# Fitting a nanobody to archease

The surface this nanobody covers on archease from *Methanopyrus kandleri* has two parts. One is a helical face where hydrophobic side chains sit among acidic ones. Beside it lies a patch of loops carrying aromatic rings.

Target sequence: MPWEEIEHTADAAFRVWADTPEDLLVEAAKALFDLITDLDAVEPEEEVEIEAEGGDLVELLHDWLEEIHFRHEIDGMLFSDFEVKELKKEEGWKVRGVARGEPYDPDRHPFHTEVKAVTYHNMKVEREDGRWVAEYVVDL

Starting nanobody: QWQLVESGGGLVQAGGSLRLSCTASGFAVDEYFMGWYRQTAGNEREWVAFISESGLPYYADSVKGRFTISRDNAKNTVYLQMNSLKPEDTAVYYCATGTGYFPNREYYWGQGTPVTVSS

Co-folded model of the target and the binder:
Amino acid sequence: MPWEEIEHTADAAFRVWADTPEDLLVEAAKALFDLITDLDAVEPEEEVEIEAEGGDLVELLHDWLEEIHFRHEIDGMLFSDFEVKELKKEEGWKVRGVARGEPYDPDRHPFHTEVKAVTYHNMKVEREDGRWVAEYVVDL
Amino acid sequence: QWQLVESGGGLVQAGGSLRLSCTASGFAVDEYFMGWYRQTAGNEREWVAFISESGLPYYADSVKGRFTISRDNAKNTVYLQMNSLKPEDTAVYYCATGTGYFPNREYYWGQGTPVTVSS
Repeated sequence: MPWEEIEHTADAAFRVWADTPEDLLVEAAKALFDLITDLDAVEPEEEVEIEAEGGDLVELLHDWLEEIHFRHEIDGMLFSDFEVKELKKEEGWKVRGVARGEPYDPDRHPFHTEVKAVTYHNMKVEREDGRWVAEYVVDL
Repeated sequence: QWQLVESGGGLVQAGGSLRLSCTASGFAVDEYFMGWYRQTAGNEREWVAFISESGLPYYADSVKGRFTISRDNAKNTVYLQMNSLKPEDTAVYYCATGTGYFPNREYYWGQGTPVTVSS
């Protein structure tokens, strides 16, 4: 054919809820890695320190997910467990935490989806009915 | 057709500073991630610093607080400012970029610039 459609990425979207902002960050990271792999297939044997910040909770959530996604991309790690060690608000938000997992092993780990980026598109963090709720989109 | 050219390496005393540069051709430095790796004899290349397409910097634990990655889109160049250098920072430093995503990423490398930190 003398024409073809220019390739574009599909997206995946998440809605996440939790009782605290700390738990919201944890659940958001779990959602990301459940898309990439099966959380139950990944042993949380190795720990990676994650530091993130943002001027508001949307920027913090984005930076948190992007840091974790970066370590997956560059270190070849899959993660299945996440913990916030410290979350504080000063002039902006800062979080220190850990992601736990192991190096990707194609014989043991399903790999369902390549994630290109965590986007700001339609990203939100809100209080709803006494809970924290986030929505975010990733590029595939 | 994609090229990465590193410069700025040399001999420096412990505690000193160097600034490495990596000039790209064939693509824009903000279209893909850009990174610095280093390699000592007999060892695999290890990741040092990355800057994402959107400009977010990332650092290996061994260099946090001492090294700063930055880019100048107008010059199509990425920099690594290395401060408080230690003898264990002695290595050949490589600029890198890549296409694709884990686990199918393809890397493109410069020729490297040697850095020696004397005690």

Numbering is sequential along each chain and follows no antibody scheme. Residues belong to the binder unless marked as the target's. At the start, framework W47 and CDR2 residues F50 and Y58 gather around target F70 on the helix, while CDR3 positions 101 to 105 cover the helix end and nearby loops.

All structures and binding changes here are computed predictions, not laboratory measurements. Each round alters the parent, the best design so far, and is compared with it.

## The helical face

How does a variant with F to I at position 50 and P to H at position 57 bind compared with the start? It is predicted to bind far more tightly and becomes the parent. The contacts do not explain this: I50 lies against target F70 and I74 as F50 does, and neither residue at 57 keeps hold of the target. Replacing proline may relax the CDR2 backbone, but this round cannot separate the substitutions.

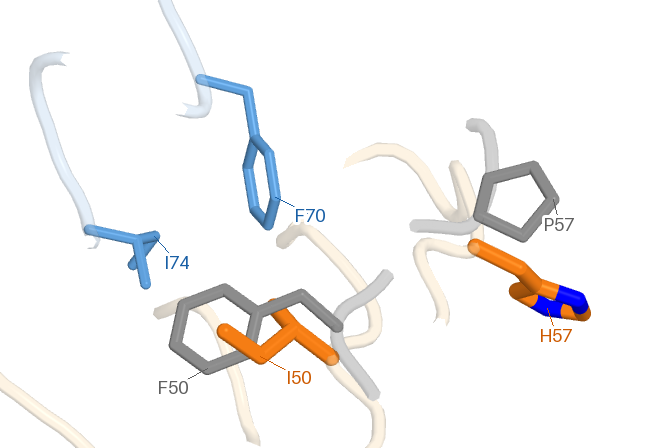
F to I at 50 and P to H at 57 with target F70 and I74, showing old side chains in gray, new ones in orange and target residues in blue. These views use one predicted model apiece and draw its polar contacts as dashes; the discussion ignores those that don't recur across predictions.

Is it favourable to combine Y to F at position 58, R to I at position 105 and Y to W at position 107? No, the prediction is strongly unfavourable, and the parent stays. F58 lacks the hydroxyl that bonds to target E66. I105 gives up arginine's salt bridge and backbone hydrogen bond to target E73, and W107 loses a light touch on target I74. The lost polar contacts may matter in this parent, though no single substitution can be blamed.

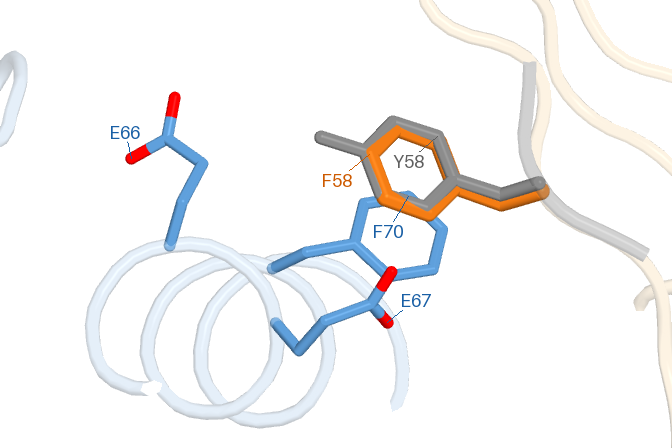
Y to F at 58, with target E66, E67 and F70.

What is the net effect of I to E at position 50, Y to R at position 58 and Y to L at position 107? A large loss in predicted binding, so none is kept. R58 forms a salt bridge with target E67, but E50 only grazes target F70 and I74, L107 makes no lasting contact, and W47 loses its hydrogen bond to target D75. Placing a carboxylate against hydrophobic side chains is one plausible cost.

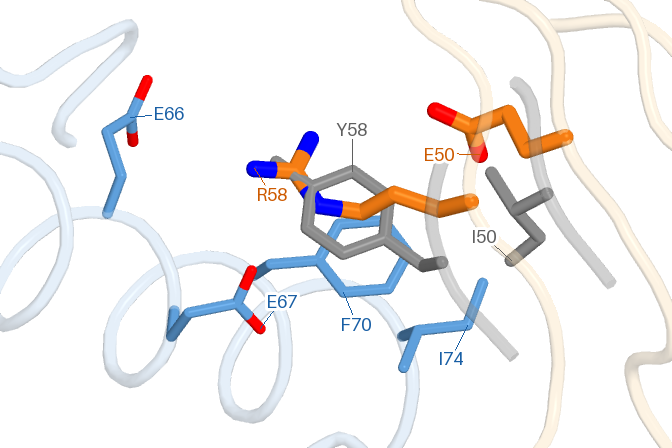
Y to R at 58 and I to E at 50, with target E66, E67, F70 and I74.

## The CDR3 loop

Does Y to F at position 107 gain or lose affinity? Neither: predicted affinity is about the same, and the parent stays. The faint contact with target I74 disappears, as does the hydrogen bond from R105 to the backbone of target E73. Neither seems essential here.

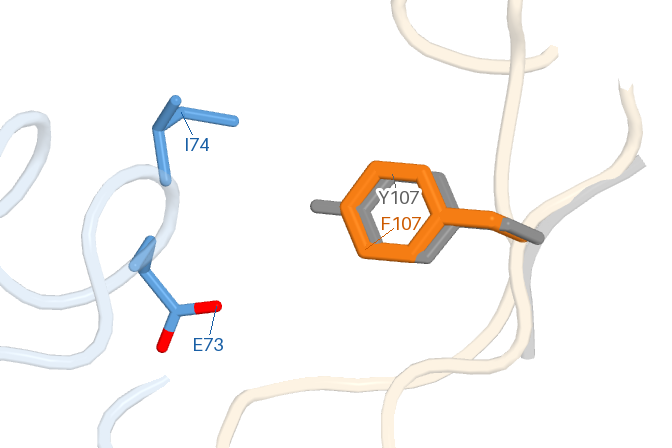
Y to F at 107, with target E73 and I74.

Would you expect Y to G at position 101 to weaken binding? No, comparable binding is predicted, and the parent keeps tyrosine. Its ring rests on target E73 and K116, whereas glycine merely brushes target E73, E114 and V115. Contacts shift elsewhere, with Y32 reaching target K116 and S52 bonding to target E66, which may offset the missing ring.

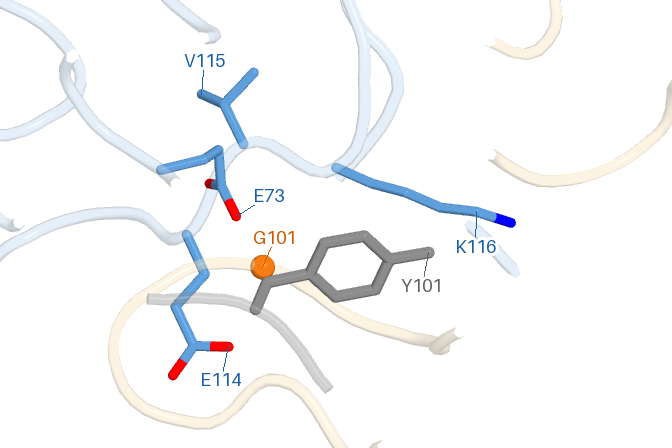
Y to G at 101, with target E73, E114, V115 and K116.

How does the variant with N to K at position 104 compare with the parent? It is predicted to bind far more weakly and is dropped. N104 forms a hydrogen bond with target E114, and lysine might seem a natural partner for that acid. Yet the variant cannot be placed reliably on the target, so its contacts are unknown. Perhaps the site needs a short, neutral side chain.

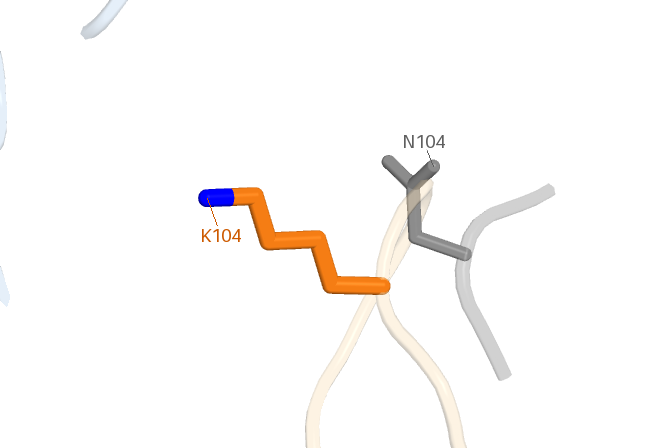
N to K at 104, with the old binder overlaid on the new pose and no target residue near enough to draw.

Is F to Y at position 102 a favourable change? No, it is predicted to be highly unfavourable, and F102 stays. Both rings nestle among target H72, E73, G76, Y104 and F111, and tyrosine even adds a hydrogen bond to the backbone of target G76. However, Y58 and R105 lose hydrogen bonds to the helix. The hydroxyl may be costly to bury, or may nudge the binder out of position.

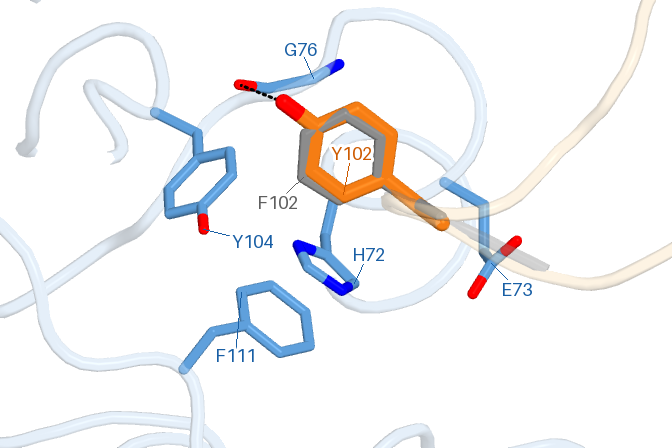
F to Y at 102, with target H72, E73, G76, Y104 and F111.

## CDR2 and CDR3 side by side

What is the net effect of L to K at position 56? A gain in predicted binding, making this the new parent. Leucine hardly reaches target E66, while lysine forms salt bridges with target D63, E66 and E67. A flexible, positive side chain suits this acidic cluster and apparently outweighs the loss of the hydrogen bond between Y58 and target E66.

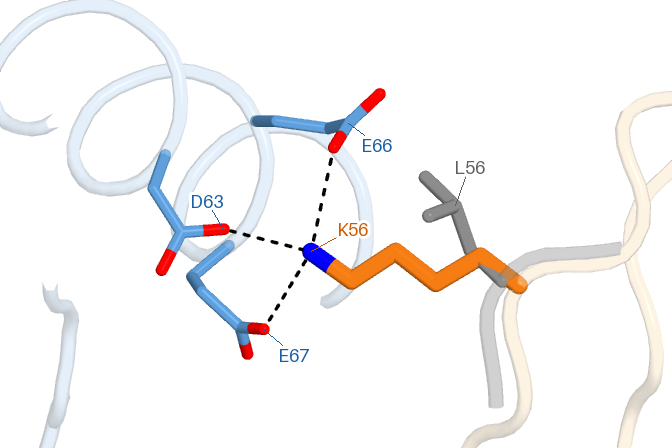
L to K at 56, with target D63, E66 and E67.

Is affinity gained or lost with H to K at position 57, G to Y at position 98 and Y to F at position 107? Neither, by prediction, so the parent stands. Positions 57 and 107 remain off the target, while Y98 lies against target E73 and I74 and hydrogen-bonds to the former. Salt bridges from K56 to target E66 and from R105 to target E73 disappear, so gains and losses may cancel.

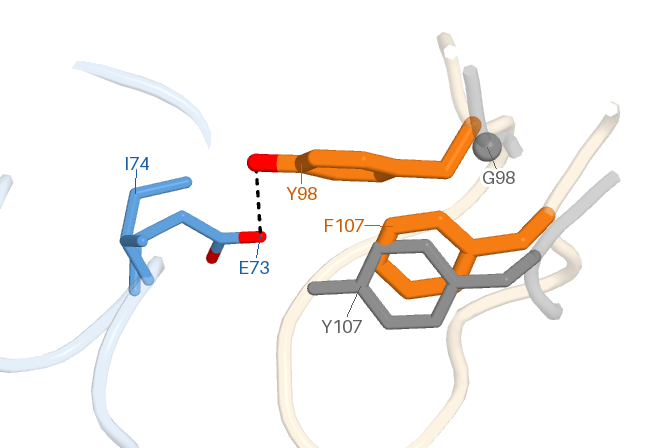
G to Y at 98 and Y to F at 107, with target E73 and I74.

Would you anticipate weaker binding from Y to L at position 58 with Y to H at position 101? Yes, weaker binding is predicted, and both are set aside. L58 still meets target F70 and adds target R71, and H101 keeps tyrosine's partners. Elsewhere, W47 leaves target F70 and K56 loses its salt bridges to target E66 and E67. A ring at 58 may help seat these neighbours, though the pair cannot prove it.

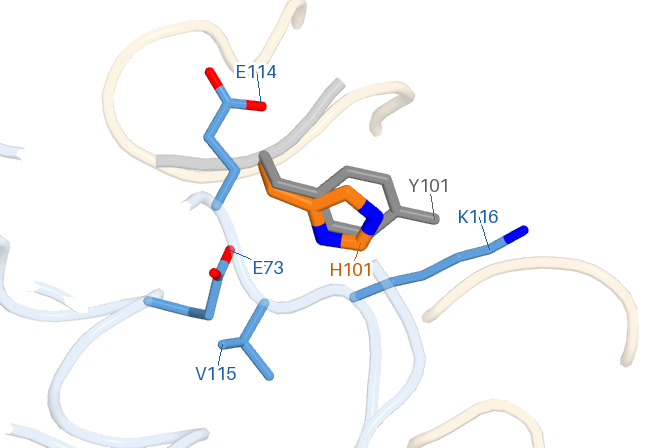
Y to H at 101, with target E73, E114, V115 and K116.

How does the nanobody bind with Y to S at position 101, F to Y at position 102 and P to Y at position 103? More weakly, according to the prediction, so the parent remains. S101 bonds to target E73, Y102 trades target G76 for target L78, and Y103 bonds to target E114 while N104 loses its own bond there. The hydroxyl at 102 or the loss of proline's rigidity could outweigh the new contacts.

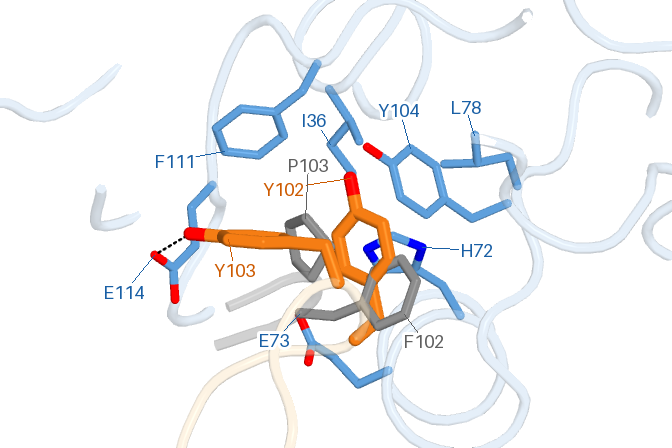
F to Y at 102 and P to Y at 103, with target residues including H72, L78, Y104, F111 and E114.

Is I to F at position 50 with G to Y at position 98 favourable? The pair is predicted to be neutral and is not carried forward. F50 covers target F70 and I74 as isoleucine does, Y98 reaches target I74, and F33 meets target F70. The extra packing may be balanced by lost salt bridges from K56 to target E66 and from R105 to target E73.

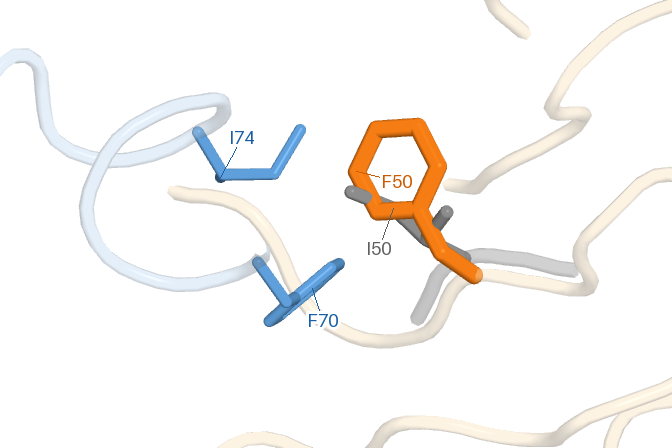
I to F at 50, with target F70 and I74.

What is the net effect of I to F at position 50, G to Y at position 98 and Y to F at position 107? A predicted gain, and all three enter the parent. F50 covers target F70 and I74, Y98 lies against target E73 and I74, and F107 just grazes target I74. Only the hydroxyl at 107 separates this variant from the previous one. Removing it helps here despite being neutral alone in an earlier parent, perhaps by letting the added rings settle.

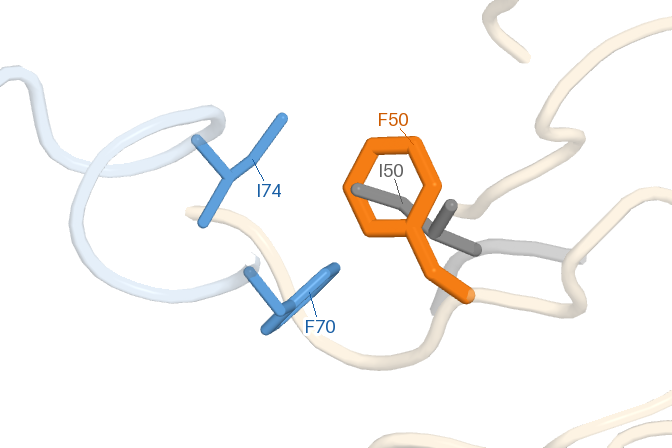
I to F at 50, shown beside target F70 and I74.

## Across the contact surface

Does affinity rise or fall with F to P at position 33, K to R at position 56 and Y to F at position 58? Predicted affinity falls, and the parent is retained. R56 forms salt bridges with target D63, E66 and E67, and F58 keeps tyrosine's packing. The visible loss is in CDR1, where P33 no longer touches target F70. That gap, or proline's backbone constraint, is a plausible cause, though it is not tested alone.

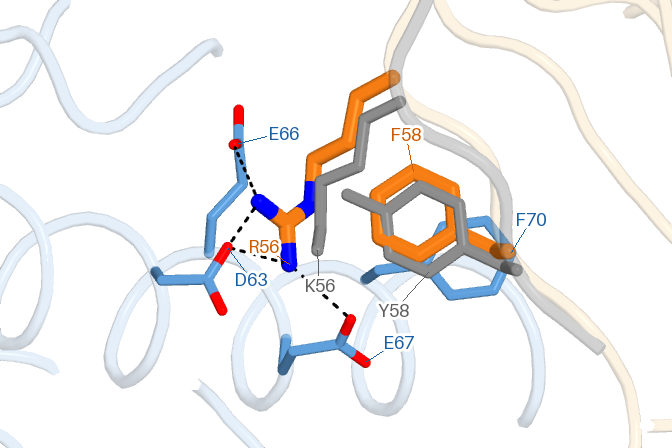
K to R at 56 and Y to F at 58, with target D63, E66, E67 and F70.

Would you expect poorer binding from F to W at position 102 with P to F at position 103? Yes, far poorer binding is predicted, and neither is kept. F103 retains proline's partners, but W102 reaches target I36, L78, T113 and E114 and loses the backbone hydrogen bond to target E73. W47 also lets go of target R71 and D75. The added bulk probably shifts how the binder sits.

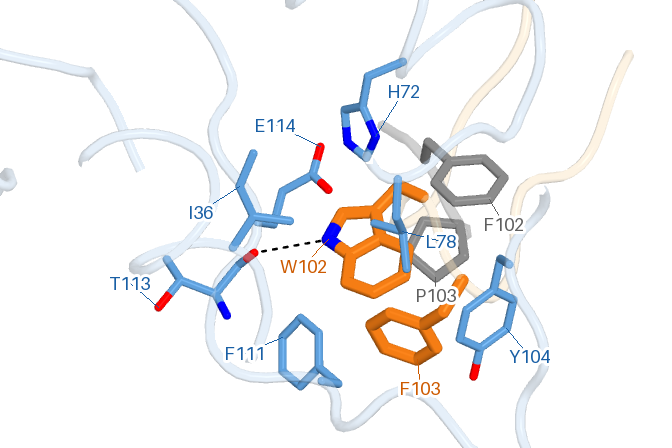
F to W at 102 and P to F at 103, with target I36, H72, L78, Y104, F111, T113 and E114.

How does the variant with H to K at position 57 bind? It is predicted to bind much as the parent does, so histidine stays. Lysine only skims target E67, and R105 gains a hydrogen bond to the backbone of target I74. Unlike its neighbour at 56, this position seems poorly placed to use a positive charge.

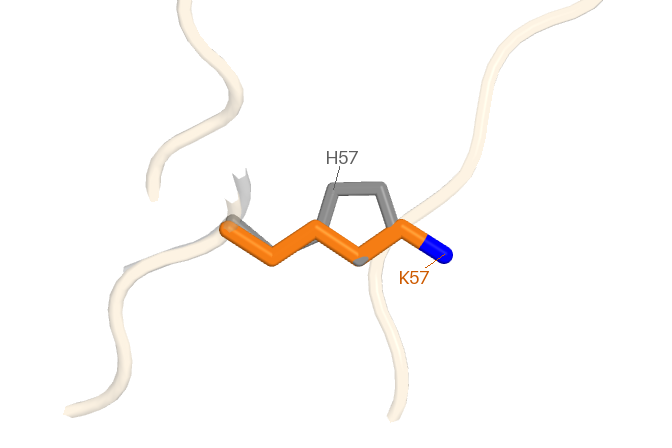
H to K at 57, with no target residue close enough to draw.

Is F to R at position 102 favourable? No, the prediction is strongly unfavourable, and the parent stands. Phenylalanine sits against the rings of target H72, Y104 and F111, whereas the arginine variant has no dependable modelled placement. A charged group is probably a poor fit for this largely aromatic pocket.

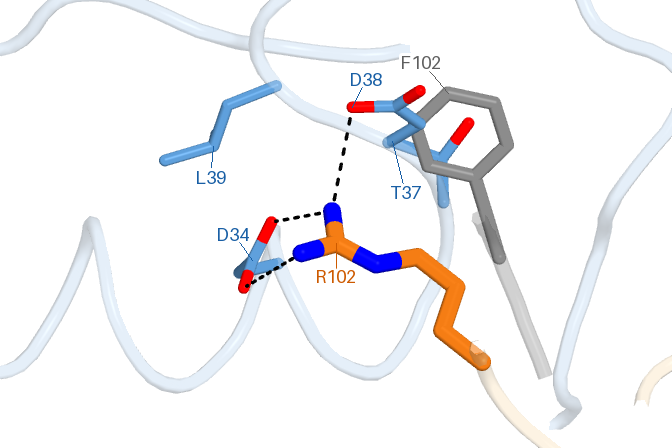
F to R at 102, with the old binder overlaid on the new pose and target D34, T37, D38 and L39 drawn.

What is the net effect of F to I at position 50 on its own? A loss in predicted binding, so F50 stays. Either side chain touches target F70 and I74. With isoleucine, though, W47 loses its packing against target R71, and K56 and Y58 lose theirs against target E67, despite new polar contacts elsewhere. The ring may support its neighbours in this parent. This suggests that the first round's gain owes more to position 57, although the backgrounds differ.

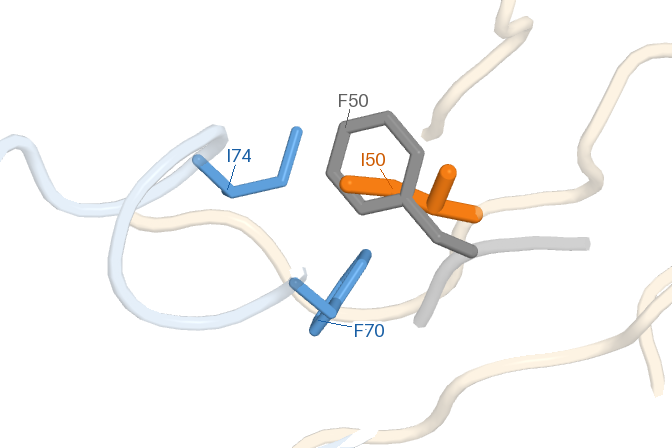
F to I at 50, with target F70 and I74.

Is affinity gained or lost with F to R at position 33, Y to F at position 58 and R to I at position 105? Neither: predicted affinity is about unchanged, and the parent stays. F58 remains on the helix, and I105 touches target E73 without arginine's hydrogen bond. R33 keeps contact with target F70 and adds salt bridges to target E66 and E73, which may compensate. The same substitutions at 58 and 105 accompany a large predicted loss in the second round, so the surrounding sequence appears to matter.

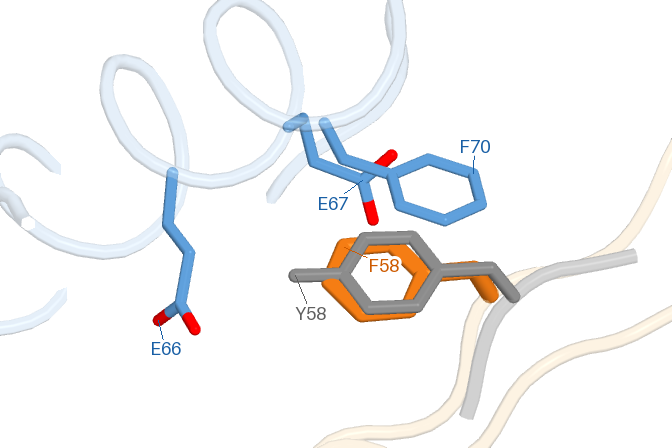
Y to F at 58, shown with target E66, E67 and F70.

## The whole interface

The best design comes from the thirteenth round and is predicted to bind far better than the start. It carries L to K at position 56, P to H at position 57, G to Y at position 98 and Y to F at position 107, with phenylalanine back at 50.

Final nanobody: QWQLVESGGGLVQAGGSLRLSCTASGFAVDEYFMGWYRQTAGNEREWVAFISESGKHYYADSVKGRFTISRDNAKNTVYLQMNSLKPEDTAVYYCATYTGYFPNREFYWGQGTPVTVSS

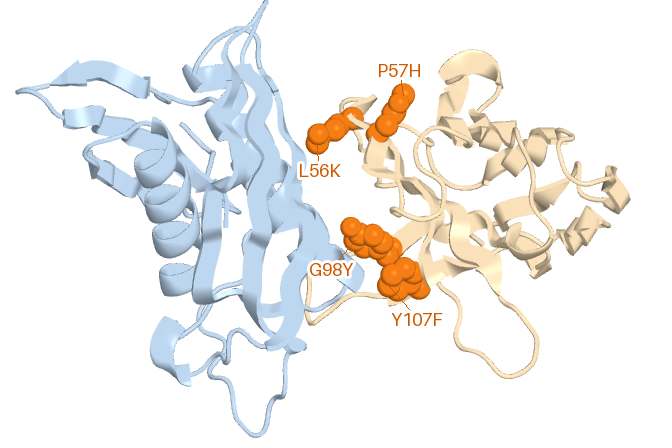
The final complex, with the target in pale blue, the binder in pale orange and side chains that differ from the start as orange spheres.

What does this target want from a binder? In the pocket lined by target H72, Y104 and F111, the predictions favour phenylalanine at 102, followed by P103 and by N104 bonding to target E114. Tyrosine or arginine at 102 and lysine at 104 are each strongly disfavoured, as is enlarging 102 and 103 together.

Over target F70 and I74, they favour an aromatic cover of F33, W47, F50, Y58 and Y98. The gain appears when F50, Y98 and F107 come together, and the only variant with an acid at 50 fares badly. Opposite target D63, E66 and E67, they favour a positive side chain at 56.

There is more freedom elsewhere: 57 accepts histidine or lysine, 101 tolerates glycine, and R105 can be replaced in a variant where R33 pairs with target E73. Throughout, the predictions caution against adding a hydrogen bond or a larger ring at the expense of contacts already in place.